# Supplementary Note: Paired edits to a two-helix minibinder against a BCR family protein

The target is a BCR family protein from the Terrabacteria group.

Target sequence: MPASYAASKEDLLRRLKKIEGQVKGIQRMVDEEQYCVDVMIQIAAVRAALNKVGTIIFEHHTRGCLKYAMEEGKVDEMVDELIQVMGKFGS

Starting binder sequence: MSITDELMDIVDDTFDFVLDFMEEVQDNGGADGDTYLLANKIAFDLIEADLQTVRRIYKRYQQ

In silico complex, binder last:
């Protein structure tokens, strides 16, 4: 069965490929012993990009789960679960 | 349209806004990590608030 985020697969992979390049850039900055604050800023940019990727995936998960829960009358339980998952993801 | 369909549209709109917001913060290249951290917290707070609101409306107006 296709994953819930299958429709965004190409966008997710494109974003992850850019993130891979950003991480390689950080490796070079560390090897060159660049100023630590400059390295930390680039780390923050990578974290933001990864958070965006995670939020796209969570969107797809949320849409599928919530639609099912409304059809089955289990919205209370599902919303609680989604918030709990989001808390683990965002920490 | 069913209330379920309308509520799903609200969820979709919230995610669209949040994803655009996160992209704008990324594109502006925040000056420090605190900006990225704050934007992420705002984004997730908005999603949580939306889900709580959608649940409340569903429970109140569903048959």
């Amino acid at each position: 069965m296709p994953a819930s985020y299958a429709a965004s697969k190409e966008d997710l992979l494109r974003r992850l490929k850019k993130i891979e390049g950003q991480v390689k850039g950080i490796q070079r900055m560390v090897d060159e012993e660049q100023y630590c604050v400059d390295v930390m800023i680039q780390i923050a940019a990578v974290r933001a990009a990864l958070n965006k990727v995670g939020t796209i995936i969570f969107e797809h998960h949320t849409r599928g789960c919530l639609k099912y829960a409304m059809e089955e009358g289990k919205v209370d339980e599902m919303v609680d679960e989604l918030i709990q998952v989001m808390g683990k993801f965002g920490s | 349209m069913s209330i379920t369909d309308e509520l799903m549209d609200i969820v979709d709109d919230t995610f669209d806004f949040v994803l655009d917001f996160m992209e704008e913060v990324q594109d502006n290249g925040g000056a420090d990590g605190d900006t990225y951290l704050l934007a992420n917290k705002i984004a997730f707070d908005l999603i949580e608030a939306d889900l709580q609101t959608v649940r409340r409306i569903y429970k109140r107006y569903q048959q």

All structures and outcomes here are computed, not measured: each effect was inferred by comparing how a structure prediction model rated the interface before and after an edit.

## Round 1: I3->L/E48->M

When I3->L/E48->M was introduced into the starting design, predicted binding to the target improved, and the pair was carried forward. Binder position 3, near the start of helix 1, had no steady target contact as isoleucine; as leucine it rested against target M70. Position 48, on helix 2, touched target I83 and M86 both before and after. Methionine probably suits those two nonpolar residues better than a charged glutamate does. Some contacts were lost elsewhere, including hydrogen bonds from the side chains of binder R55 and Y58 to the target backbone at D76 and M70. The two edits were made together, so their shares cannot be separated.

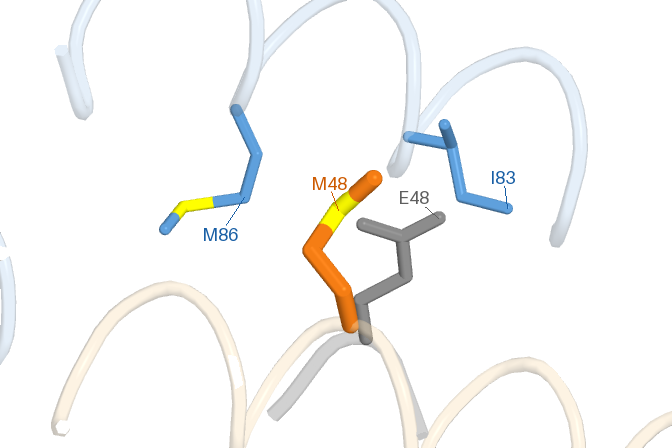
Close-up of E48->M, with the old side chain in gray, the new one in orange and target residues I83 and M86 in blue. Only one of the repeated predictions is pictured each time, with dashes for its possible hydrogen bonds; the text goes by what most predictions agree on, which may be fewer bonds.

## Round 2: Q26->M/F44->L

With Q26->M/F44->L installed, the binder was predicted to prove superior, and it became the best design so far. Position 26 lies toward the end of helix 1. Its glutamine touched target A49, whereas methionine touched A48, A49 and K52. A flexible, nonpolar side chain plausibly fits the two alanines better than a polar amide. On helix 2, F44 had met target M86, G87 and G90, and the smaller L44 kept only G90. The contacts therefore grew at one position and shrank at the other, and the gain belongs to the pair.

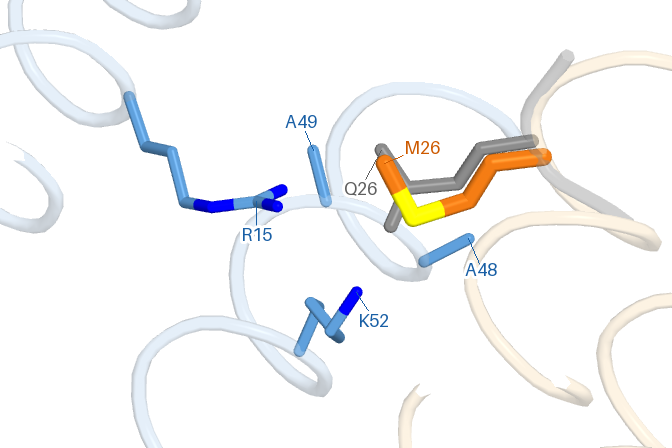
Close-up of Q26->M with target residues R15, A48, A49 and K52.

## Round 3: M8->F/R55->Y

In this model, M8->F/R55->Y rendered the binder far less sticky toward the target, so neither edit was kept. M8, on helix 1, had been in contact with target R63, L66 and K67. R55, on helix 2, had formed salt bridges with target D76 and D80 and lain against D76 and V79. After the edits, the model could not place either new side chain with confidence, so there are no new contacts to interpret. One likely factor is charge: tyrosine cannot replace arginine's salt bridges to two aspartates. The effect of M8->F remains unknown.

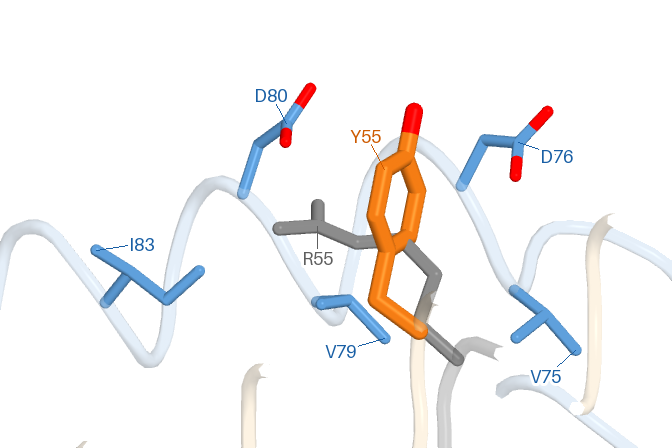
Close-up of R55->Y with target residues V75, D76, V79, D80 and I83.

## Round 4: D34->F/N40->S

On the computed evidence, D34->F/N40->S was a gain for binding, and both edits entered the best design so far. Position 34, at the start of helix 2, had no steady contact as aspartate. As phenylalanine it met target M40, I41 and A44, a nonpolar group that should favor an aromatic ring over a negative charge. Further along the helix, N40 had hydrogen-bonded to target N51 and, through its side chain, to the backbone of G90. S40 kept the bond to N51, gave up the one to G90 and added contact with A48. Nearby, binder D32 gained contact with target I41, and L37 with A44 and R47.

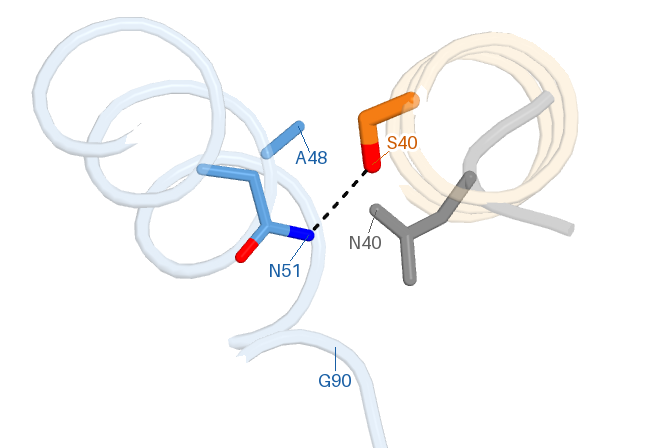
Close-up of N40->S with target residues A48, N51 and G90.

## Round 5: L19->V/L44->A

L19->V/L44->A rendered the binder much less potent at binding the target, according to the prediction, and the previous best stood. L19, in the middle of helix 1, had touched target K52 and T55 while its backbone hydrogen-bonded to K52. V19 lost that bond and made only slight contact with K52, T55 and E59. On helix 2, L44 had reached target M86 and F89, and A44 kept only M86. Both edits shortened a nonpolar side chain, which probably left the surfaces less well filled.

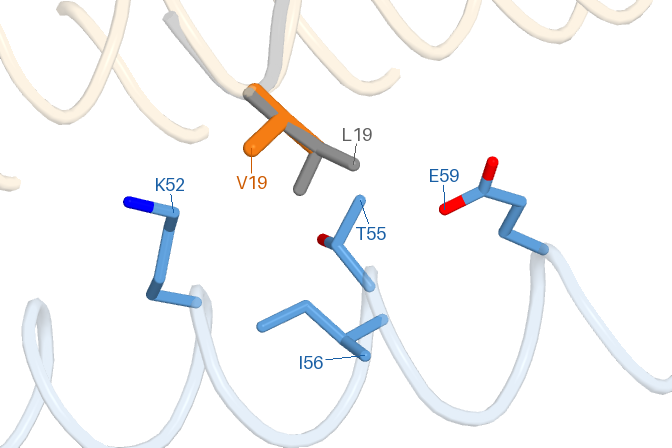
Close-up of L19->V with target residues K52, T55, I56 and E59.

## Round 6: Y36->Q/Q52->E

The Y36->Q/Q52->E variant probably binds more strongly, by the model's estimate, and it was carried forward. Both positions are on helix 2. Y36 had rested against target A45, while Q36 made only light contact with A45 and A48. Position 52 touched target I83 as glutamine and still did as glutamate. Binder R55 lost its packing against D76. None of these changes accounts for the improvement, and the contacts do not show which edit mattered.

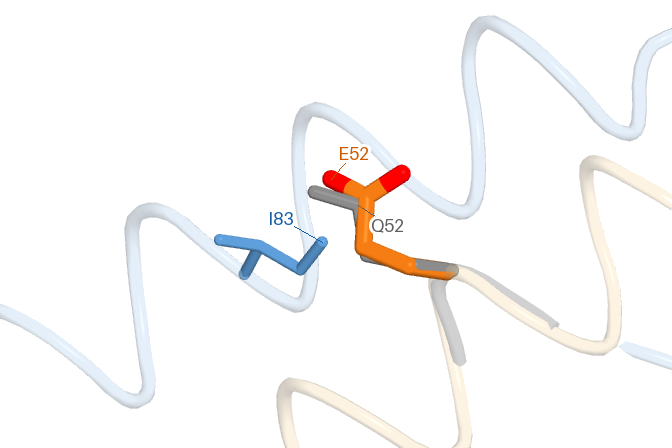
Close-up of Q52->E with target residue I83.

## Round 7: D32->W/E52->M

When D32->W/E52->M was introduced into the best design so far, predicted binding declined sharply, and the pair was dropped. D32, in the loop between the helices, touched target I41, and so did W32. E52 and M52 both touched target I83. The direct contacts thus looked unchanged, although methionine might seem the more natural neighbor for isoleucine. The visible losses lay elsewhere: L3 from target M70, I47 from F58 and L51 from L82. These may contribute, but why the edits caused them is unclear.

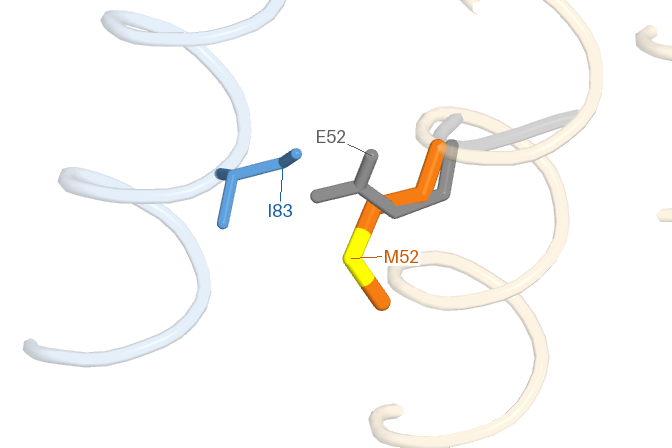
Close-up of E52->M with target residue I83.

## Round 8: F15->K/K41->W

With F15->K/K41->W installed, the binder was predicted to prove far inferior, and the best design so far was unchanged. F15, on helix 1, had been surrounded by target T55, F58, E59 and T62. K15 kept only E59. A charged lysine is a poor substitute for an aromatic ring beside F58, which probably explains part of the loss. On helix 2, K41 had sat near the like charge of target R47. W41 removed that clash but made only weak contact with R47, N51 and G90.

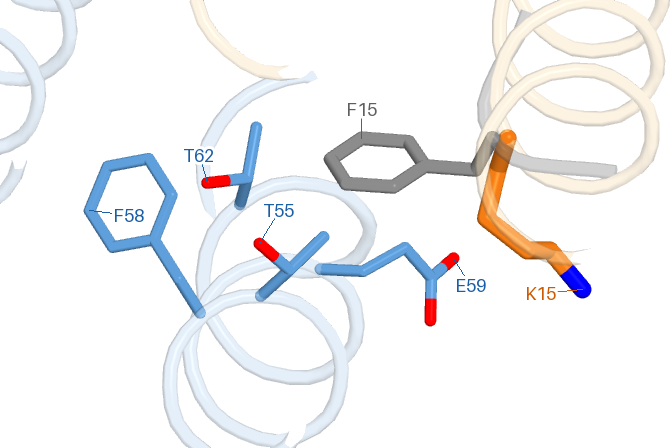
Close-up of F15->K with target residues T55, F58, E59 and T62.

## Round 9: F15->L/L51->Y

F15->L/L51->Y rendered the modelled binder far less sticky toward the target, and it was not adopted. L15 was nonpolar but made only slight contact with target E59, T62 and R63, losing T55 and F58. On helix 2, L51 had touched target L82 and I83; Y51 kept both and added T62 and L66. Binder D5 also gained a salt bridge with target K67. These additions did not rescue the design, perhaps because leucine is smaller than phenylalanine and lacks its ring.

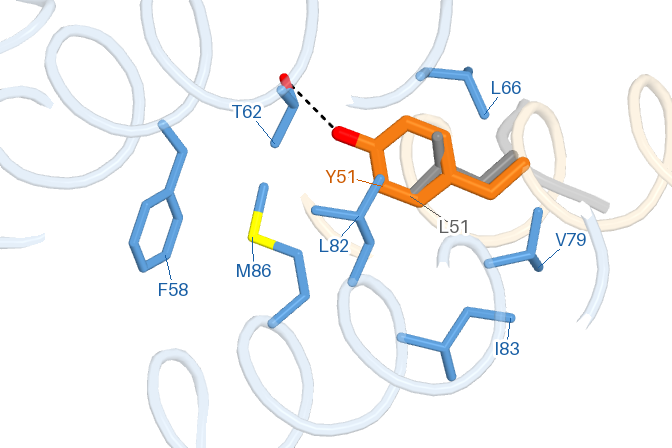
Close-up of L51->Y with target residues F58, T62, L66, V79, L82, I83 and M86.

## Round 10: F15->W/M48->L

In the model's ranking, F15->W/M48->L was a heavy loss for binding, and the earlier design was retained. W15 kept every target neighbor of F15: T55, F58, E59 and T62. On helix 2, M48 had touched target I83, M86 and G87, and L48 lost only G87. Tryptophan's larger bulk may have disturbed the fit, since L3, I47 and L51 all lost target contacts, but the contacts at the edited positions do not explain so large a drop.

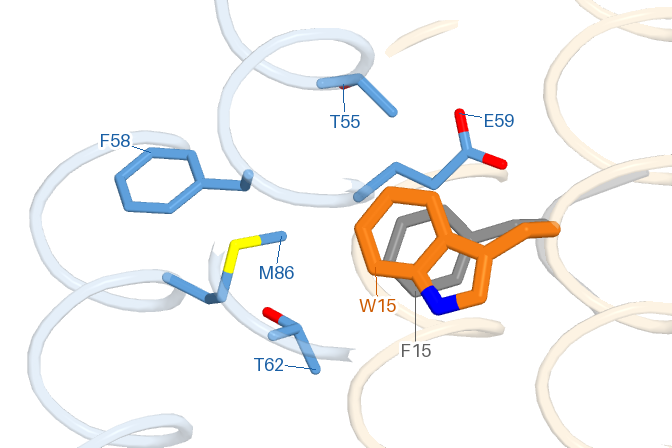
Close-up of F15->W with target residues T55, F58, E59, T62 and M86.

## Round 11: S40->K/L51->I

S40->K/L51->I rendered the binder much less potent at binding the target, as predicted, and neither edit was carried forward. S40 had touched target A48 and N51 and hydrogen-bonded to N51, while L51 had touched L82 and I83. Neither replacement could be placed reliably against the target. Lysine is longer than serine and charged, which may not suit the space beside A48, but without a dependable structure this is tentative.

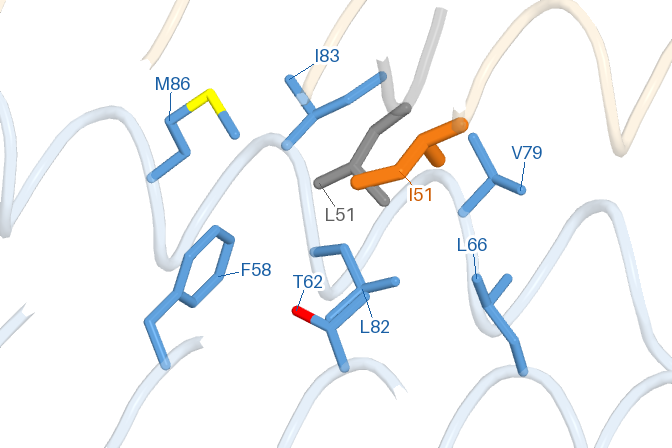
Close-up of L51->I with target residues F58, T62, L66, V79, L82, I83 and M86.

## Round 12: M26->I/R55->D

The M26->I/R55->D variant probably binds less strongly, by computed ranking, so the best design so far remained in place. R55 had formed salt bridges with target D76 and D80, and its side chain had hydrogen-bonded to the backbone of D76. D55 kept contact with V79 but now sat near the like charge of D80. Reversing the charge beside two aspartates is the likeliest reason for the decline. On helix 1, M26 had touched target K52 and I26 touched A48 instead, while the backbone bond from L19 to K52 disappeared.

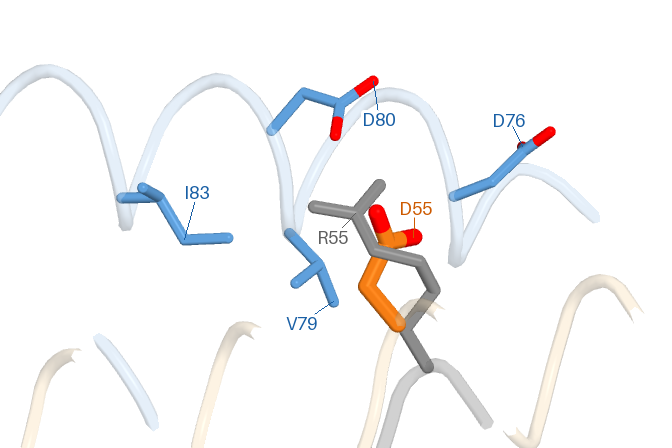
Close-up of R55->D with target residues D76, V79, D80 and I83.

## Round 13: D32->Y/K59->S

When D32->Y/K59->S was introduced into the best design so far, predicted binding declined, and the edits were set aside. Y32, in the loop, still touched target I41. Near the end of helix 2, K59 had formed a salt bridge with target D76, and S59 made only slight contact there. Losing that charge pairing is a plausible cause, though L3, I47 and L51 also lost contacts.

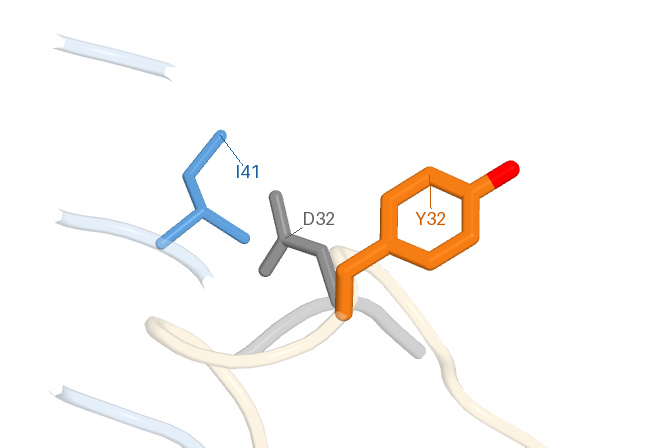
Close-up of D32->Y with target residue I41.

## Round 14: Q36->A/K41->R

With Q36->A/K41->R installed, the binder was predicted to prove inferior, and the design before it was kept. Q36 had made slight contact with target A45 and A48, and A36 kept only a trace of A48. K41 had sat near target R47; R41's side chain instead hydrogen-bonded to the backbone of G90. That new bond did not bring a gain. Binder D32 also lost contact with I41, but the contacts do not settle the cause.

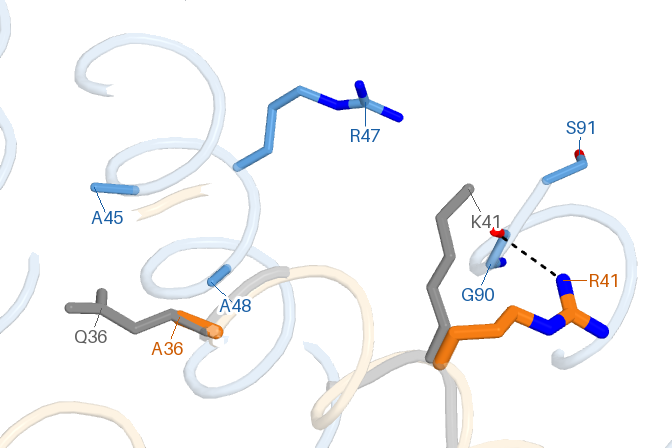
Close-up of Q36->A and K41->R with target residues A45, R47, A48, G90 and S91.

## Round 15: L3->F/M22->A

In this model, L3->F/M22->A rendered the binder far less sticky toward the target, and it was rejected. Both positions are on helix 1. L3 had touched target M70, while F3 had no steady contact. M22 had rested against target N51 and K52, and A22 made only slight contact with K52. Alanine is probably too short to replace methionine here.

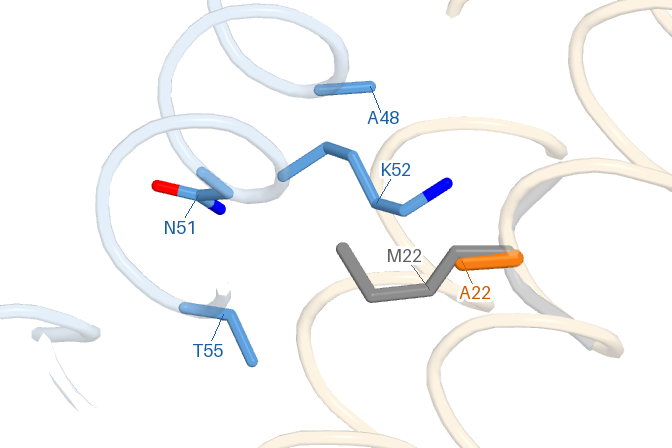
Close-up of M22->A with target residues A48, N51, K52 and T55.

## Round 16: F34->Y/L51->A

By prediction, F34->Y/L51->A was a large loss for binding, and the best design so far held its place. Y34 kept contact with target M40, I41 and A44, so its added hydroxyl changed no listed neighbor. L51 had touched target L82 and I83, whereas A51 made only slight contact with V79. The loss of nonpolar bulk at position 51 is the clearer explanation, though F34->Y may have contributed.

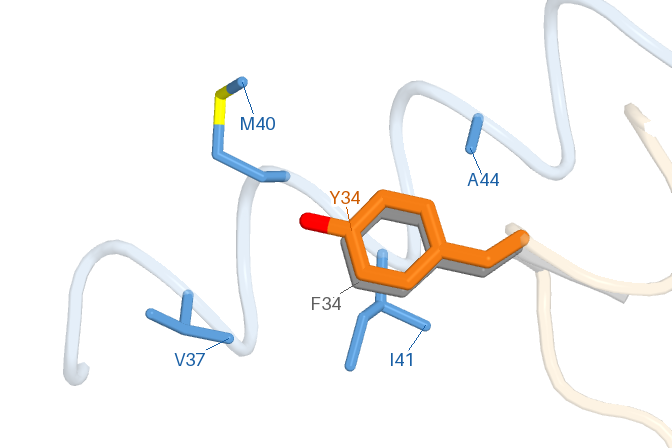
Close-up of F34->Y with target residues V37, M40, I41 and A44.

## Round 17: F15->M/Y58->N

F15->M/Y58->N rendered the binder less potent at binding the target, the model predicted, and it was not carried forward. M15 kept target F58, E59 and T62 but lost T55. Near the end of helix 2, Y58 had touched target M70 and V75, and N58 kept only V75. Replacing an aromatic side chain with a small polar one probably weakened that contact.

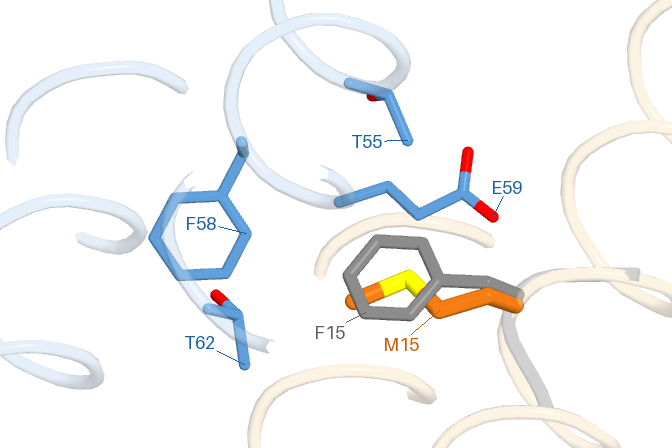
Close-up of F15->M with target residues T55, F58, E59 and T62.

## The best design overall

The best design was the one reached in round 6, predicted to be far better than the start. It carries I3->L, Q26->M, D34->F, Y36->Q, N40->S, F44->L, E48->M and Q52->E.

Final binder sequence: MSLTDELMDIVDDTFDFVLDFMEEVMDNGGADGFTQLLASKIALDLIMADLETVRRIYKRYQQ

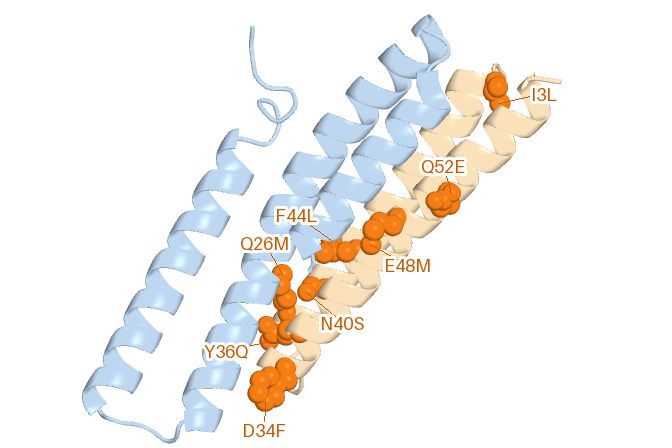
The whole final complex, with the target in pale blue, the binder in pale orange and the side chains that differ from the start as orange spheres.

## What this target wants from a binder

Every round changed two positions, so these lessons are what the predictions favor, not isolated effects.

On helix 1, they favor phenylalanine at position 15, against target T55, F58, E59 and T62. Lysine, leucine, tryptophan and methionine all came with losses, even when most contacts survived. Leucine at 3 and 19 and methionine at 22 and 26 also belong to the favored set.

On helix 2, they favor phenylalanine at 34 beside target M40, I41 and A44, and nonpolar side chains at 44, 48 and 51 facing L82, I83, M86 and F89. Leucine at 51 outranked designs with tyrosine, isoleucine or alanine there. Serine at 40 appears to suit target A48 and N51.

Charge matters most clearly near target D76 and D80, where arginine at 55 and lysine at 59 fit well. An acidic residue at 55 is best avoided. Glutamate at 52 was favored over glutamine and methionine, for reasons the contacts do not reveal.

The broader caution is against trimming nonpolar side chains at the interface, and against assuming that a larger side chain or an extra contact will help.